A leucine flanked by lysines sits on the first helix of the target, a nucleotidyltransferase from Candidatus Beckwithbacteria, offering a greasy spot amid positive charges. An 80-residue minibinder was modelled against this surface. All structures and binding effects described here, however plausible, were computed rather than measured.

Target sequence: MPSLSKKLKMQKAKLLYVDLEKASQRLKEICAARFTVANRDATIKRFEFTFEVAWKLIKTLVELSGRKTASPRSSIRVAADIGLLDNPEKWLKFLETRNITVHIYKEEMIKEVYPTAKKFPRFVEQLLIKTKPHLDS

Starting binder: DVEEFIMSNPNFKKLIKKFKDSNFLRMVYLLYKLFIKDGKLSESDQKKFDKKLFKIIYNFDSDDIDLIEEIIIEVVEADQ

Backbone model:
Amino acid sequence: MPSLSKKLKMQKAKLLYVDLEKASQRLKEICAARFTVANRDATIKRFEFTFEVAWKLIKTLVELSGRKTASPRSSIRVAADIGLLDNPEKWLKFLETRNITVHIYKEEMIKEVYPTAKKFPRFVEQLLIKTKPHLDS
Amino acid sequence: DVEEFIMSNPNFKKLIKKFKDSNFLRMVYLLYKLFIKDGKLSESDQKKFDKKLFKIIYNFDSDDIDLIEEIIIEVVEADQ
């Protein structure tokens, strides 16, 4: 019999999944838009938000699997071990890139972040596919 | 009375100050009903779980969620 805490964390995961779908779609849309400085900045902001939702979903499902993790890095590694994602090294690069977005104030930082942010939607699609079966139990 | 047991719980008093949401008592009461019905809610009770109540859970970290479970267990024991 699942505990109330496990049931609540499952409900949270279901809400995060829906929000990740929406965030992923919005990120894909701005990534496909014509380049402007405004669209670039929007891409970086939507990447930041999409990563936060993806990270929360990963953390919640890792916890539901019975594993405790102390950091985003360890959560990504455990998520790979339990089959939620395939490319932990690329996810760690996205984590590093998200940490840069919090304090962007120079053009050279933007040149580093923007190309990586544009690659993220493909990885979110894979995450959504791999996490969906865990939400049905 | 279950609502009185909820309102008097020290951990409930901490969480209501943290979240400052007028629906928090109602949320905890509905979670209590979910707990005693082994996770099966009537259609009426399911409608009382609306997006706003689930949005509150969305913002809880895992420690907050575990604490809510502790509140529910203590209320069940007190109500016996």
């Amino acid at each position: 019999m699942p505990s109330l805490s496990k049931k609540l964390k499952m409900q949270k995961a279901k809400l995060l999944y829906v929000d990740l779908e929406k965030a992923s779609q919005r990120l894909k849309e701005i990534c496909a838009a014509r380049f402007t400085v405004a669209n670039r900045d929007a891409t970086i902001k939507r990447f930041e938000f999409t990563f936060e939702v993806a990270w929360k979903l990963i953390k919640t499902l890792v916890e539901l699997s019975g594993r405790k993790t102390a950091s985003p890095r360890s959560s990504i590694r455990v998520a790979a071990d339990i089959g939620l994602l395939d490319n932990p090294e690329k996810w760690l690069k996205f984590l590093e890139t998200r940490n840069i977005t919090v304090h962007i104030y120079k053009e050279e930082m933007i040149k580093e972040v923007y190309p990586t942010a544009k690659k993220f939607p493909r990885f979110v699609e894979q995450l959504l596919i791999k996490t969906k079966p865990h939400l049905d139990s | 009375d279950v609502e009185e047991f909820i309102m008097s719980n020290p951990n409930f008093k901490k969480l209501i100050k943290k979240f400052k949401d007028s629906n928090f008592l109602r949320m905890v009461y509905l979670l209590y009903k979910l707990f005693i019905k082994d996770g099966k809610l009537s259609e009426s009770d399911q409608k009382k779980f609306d997006k706003k109540l689930f949005k509150i859970i969305y913002n809880f970290d895992s420690d907050d969620i575990d604490l809510i479970e502790e509140i529910i267990i203590e209320v069940v024991e007190a109500d016996q």

In the starting model, binder L31 and I65 rested on that leucine, target L8, while binder F35 and I72 covered target L4. The binder's fourth helix ran past target Q11, K12, L15, L16 and D19, and its fifth made polar contacts near the start of the target helix.

L31→F, K55→G, Y58→W and I68→Y versus the starting design: a large predicted advantage to the starting design. Binder Y58 had hydrogen-bonded to target D19, whereas K55 and I68 had made little or no contact. The variant could not be placed reliably, so crowding around target L8 and a helix loosened by glycine were only possible causes.

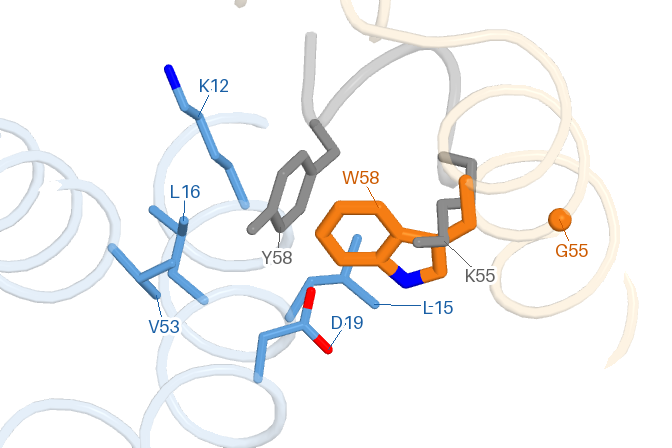
Y58→W and K55→G, laid onto the earlier pose near target L15 and D19, with old side chains gray, new ones orange and target residues blue. These views use one predicted model apiece and draw its polar contacts as dashes; the text goes by what most predictions agree on, which may be fewer bonds.

The variant with L31→N, F60→L, D66→L and E69→R lost much of its predicted affinity. Binder D66 had formed a salt bridge with target K9, and E69 had hydrogen-bonded to the backbone of target L4 and S5. No dependable pose emerged, but a helix's exposed starting amides generally suit a carboxylate better than an arginine.

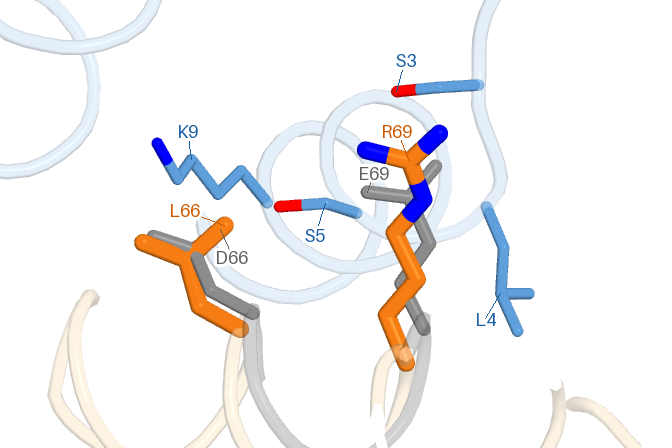
E69→R and D66→L beside target L4, S5 and K9.

The L31→V and F35→L variant was expected to lose a great deal of affinity. Both replacements shrank side chains on the binder's third helix, which perhaps no longer reached target L8 and L4, although the modelled complex was too uncertain to tell.

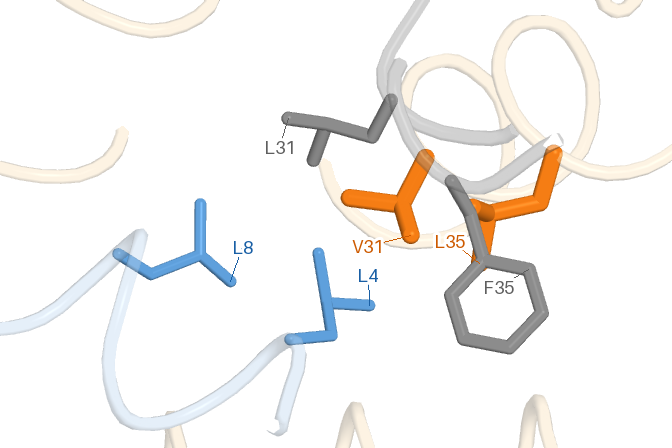
L31→V and F35→L with target L4 and L8.

L31→Y with I65→L yielded a binder predicted to grip the target less firmly than the starting design. Both original residues had touched target L8. With no trustworthy placement, their effects could not be separated.

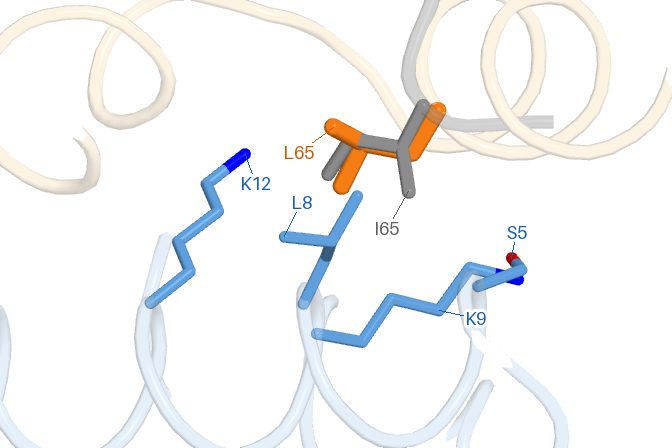
I65→L among target S5, L8, K9 and K12.

The computed verdict on I65→L alone was greatly reduced binding. Binder I65, on the fifth helix, had nestled against target S5, L8 and K9, and the variant found no clear pose. Leucine is the same size but branches farther from the backbone, which suggested that shape mattered here.

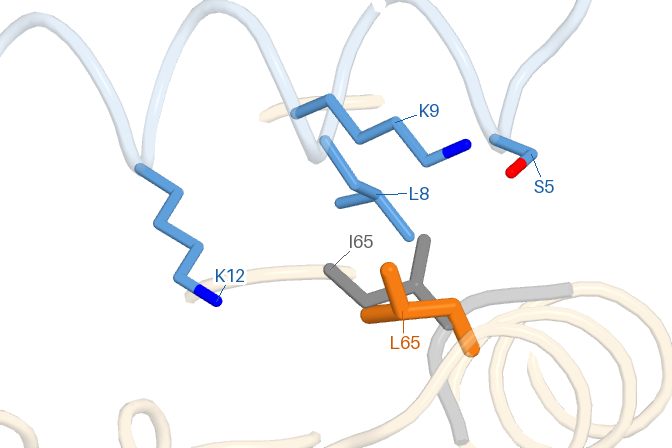
I65→L facing target S5, L8 and K9.

F54→A and I57→L versus the starting design: predicted advantage to the variant. On the binder's fourth helix, A54 kept contact with target L15 but gave up Q11, while residue 57 shifted from target K12 toward L8 and Q11. Binder F35 also reached target K7. Less bulk may have let the helices settle together, though neither replacement was tested alone. Both were carried forward.

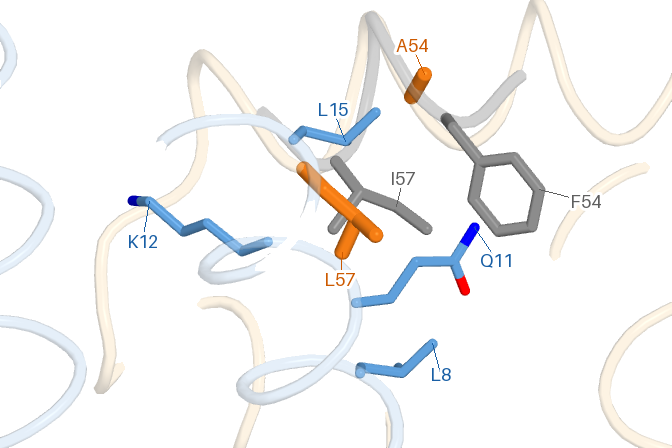
F54→A and I57→L against target L8, Q11, K12 and L15.

The variant with L53→E, F60→V, I65→L and D66→A fell far below the best design so far in predicted affinity. Its position was unresolved, but it put a charge where binder L53 had met target L8, removed the acid paired with target K9, and repeated the costly leucine at 65.

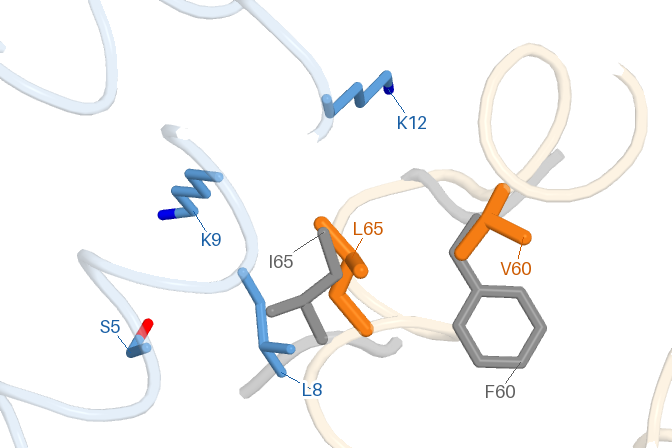
I65→L and F60→V near target L8, K9 and K12.

The Y58→R variant was expected to gain affinity. The binder's tyrosine had leaned on target L16 and hydrogen-bonded to D19. Arginine formed a salt bridge with D19, probably a better match for its negative charge, and binder L57 gained contact with target L15 and a backbone hydrogen bond to K12. R58 was kept.

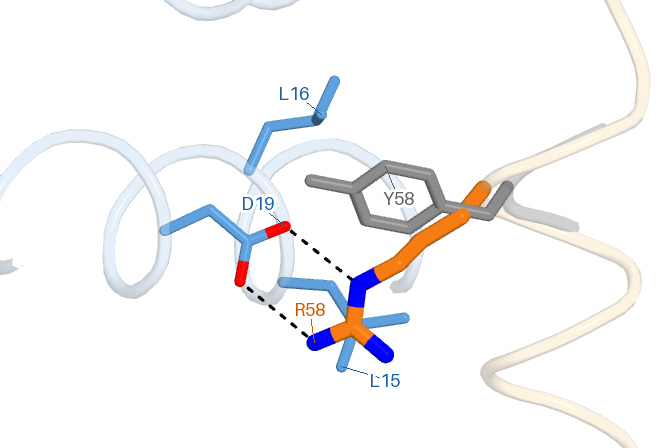
Y58→R beside target L15, L16 and D19.

S62→E yielded a binder predicted to hold the target more firmly than the best design so far. The serine, early in the binder's fifth helix, had hydrogen-bonded to target E63. Glutamate formed salt bridges with target K12 and K59, hydrogen-bonded to T60, and lay against K9 and E63. Its length and charge apparently suited this cluster of lysines, even though binder D63 now sat near the like-charged target E63. E62 was carried forward.

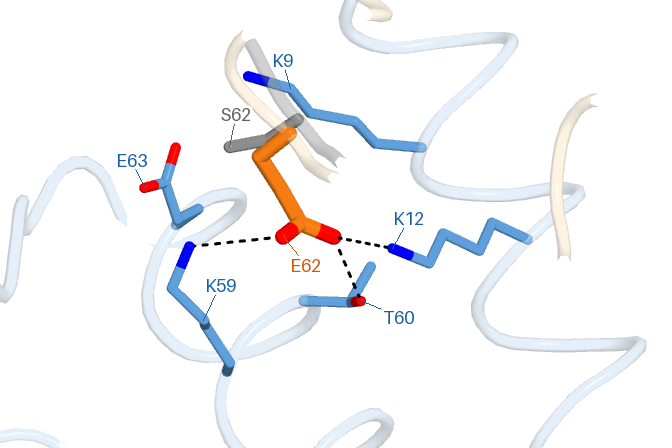
S62→E among target K9, K12, K59, T60 and E63.

The modelled verdict on E62→A was reduced binding. Alanine still touched target K9 and E63 but lost the salt bridges and the hydrogen bond to T60, supporting the idea that the far end of the glutamate did the work.

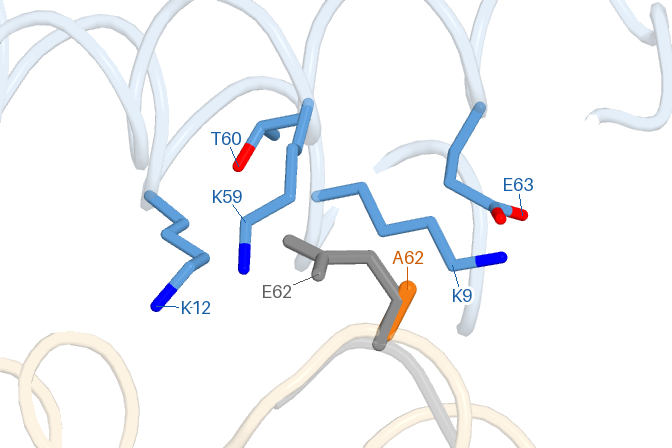
E62→A with target K12, K59, T60 and E63.

I16→Y, F35→E, F60→M and I68→V versus the best design so far: predicted advantage to the variant. Binder E35 stayed against target L4 and turned the contact with K7 into a salt bridge. Loop residue 60 kept its backbone hydrogen bond to target K12, V68 only grazed L8, and Y16 had no lasting contact. Binder L57 lost some contact with K12. The new charge pair was a plausible cause, but no variant isolated it. All four replacements were kept.

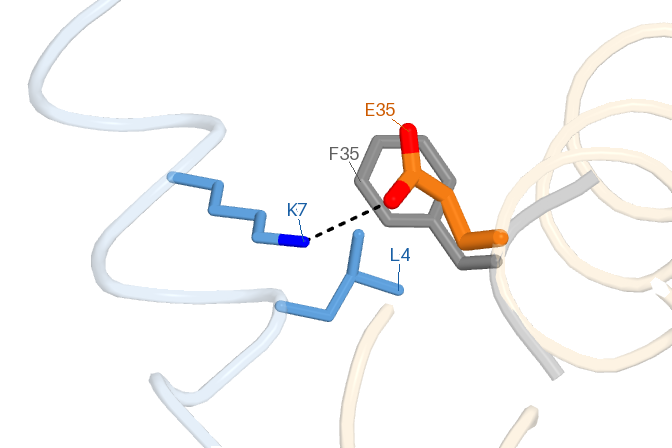
F35→E beside target L4 and K7.

The I65→L variant of this new design lost predicted affinity heavily. Once again, isoleucine's fit against target S5, L8 and K9 gave way to an uncertain complex, despite the gains made elsewhere.

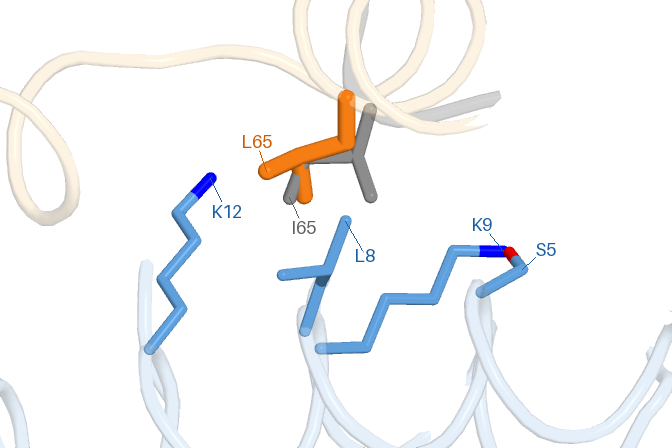
I65→L near target S5, L8, K9 and K12.

The I65→M variant was expected to bind far more weakly. Methionine kept target L8 and K9 but traded S5 for K12, and binder E62 exchanged its salt bridges with K12 and K59 for one with K9. Like leucine, methionine lacks a branch next to the backbone, which may have been needed to seat this helix.

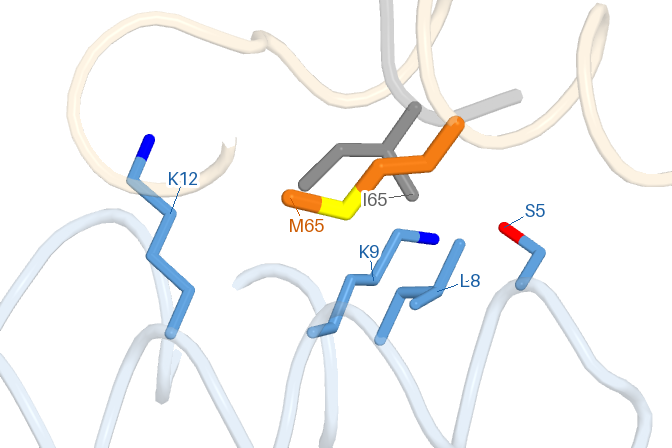
I65→M among target S5, L8, K9 and K12.

L31→I, L57→P, M60→W and D63→E yielded a binder with a much looser predicted grip than the best design so far. Binder L57 had spanned target L8 and L15, and D63 had paired with target K68. Proline may have distorted the fourth helix, but there was no reliable pose to show it.

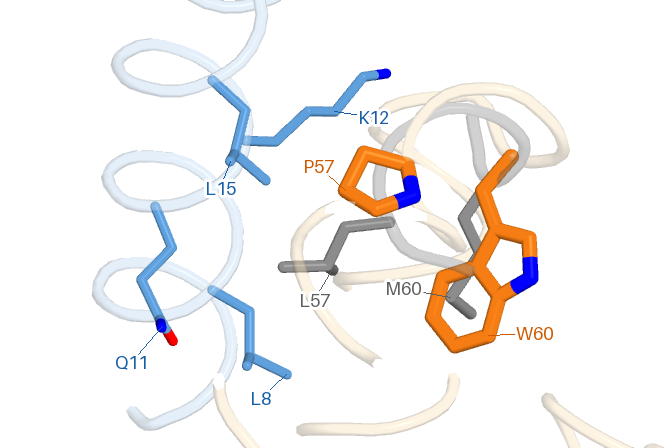
L57→P and M60→W, laid onto the earlier pose near target L8, K12 and L15.

The computed verdict on M60→I with E62→L was reduced binding. Binder I60 preserved the backbone hydrogen bond to target K12. L62 lay against target K9, K12, K59, T60 and E63, but this broad contact seemed not to repay the loss of glutamate's polar bonds.

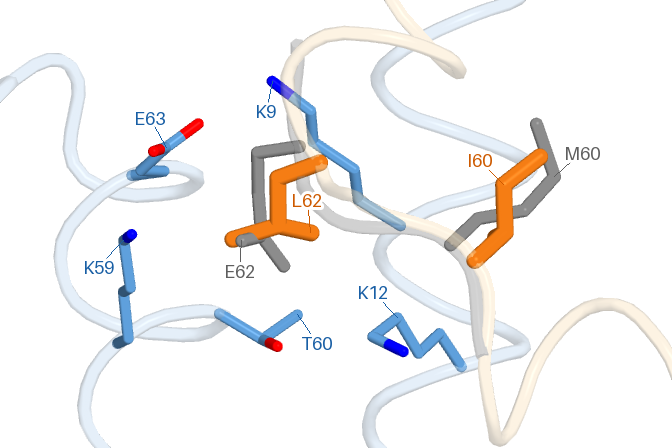
E62→L and M60→I with target K12, K59, T60 and E63.

D61→W and E62→Y versus the best design so far: a large predicted advantage to the existing design. The binder shifted, with Y62 moving to target L15, L16 and D19 and W61 finding no steady partner. The salt bridges from binder positions 35, 58 and 62 disappeared, a reminder to judge new contacts against losses across the whole interface.

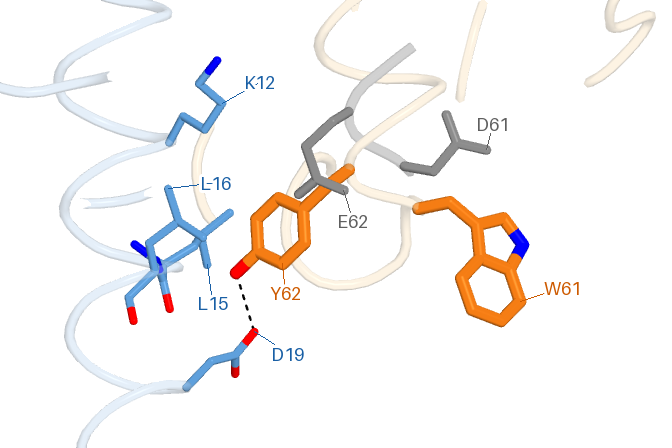
E62→Y and D61→W near target K12, L15, L16 and D19, with the old binder laid onto the new pose.

The variant with E35→I, L57→R, M60→N and E62→Y suffered a large loss of predicted affinity. It removed the acids paired with target K7, K12 and K59 and put a charge where binder L57 had met target leucines. Any of these could have contributed, and no convincing placement was found.

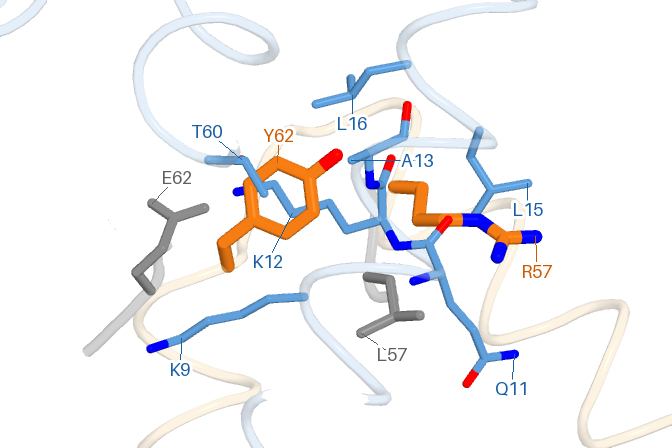
E62→Y and L57→R, laid onto the earlier pose near target K9, K12, L15 and T60.

The best design overall carried I16→Y, F35→E, F54→A, I57→L, Y58→R, F60→M, S62→E and I68→V, and its predicted binding was far better than the starting design's.

Final binder: DVEEFIMSNPNFKKLYKKFKDSNFLRMVYLLYKLEIKDGKLSESDQKKFDKKLAKILRNMDEDDIDLVEEIIIEVVEADQ

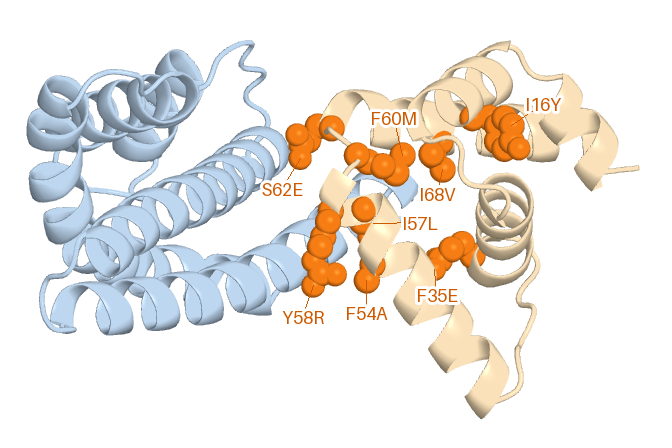
The final complex, with the target pale blue, the binder pale orange and side chains that differ from the start as orange spheres.

The predictions favored a hydrophobic center ringed by complementary charges. Binder L31, L53, L57 and I65 covered target L8, with isoleucine preferred at 65 over both leucine and methionine. A small A54 together with L57 met target L15, and I72 covered L4. Around them, the favored binder side chains were glutamate at 62 for target K12 and K59, arginine at 58 for target D19 and, less certainly, glutamate at 35 for target K7. Binder D66 and E69 supplied acids for target K9 and the start of its helix, while position 60 bonded through its backbone and appeared more tolerant. The predictions argued against reshaping I65 or removing the charge at 62 and, from combined replacements only, against disturbing L31, stripping the acids at 66 and 69, or putting charges or proline into the hydrophobic center.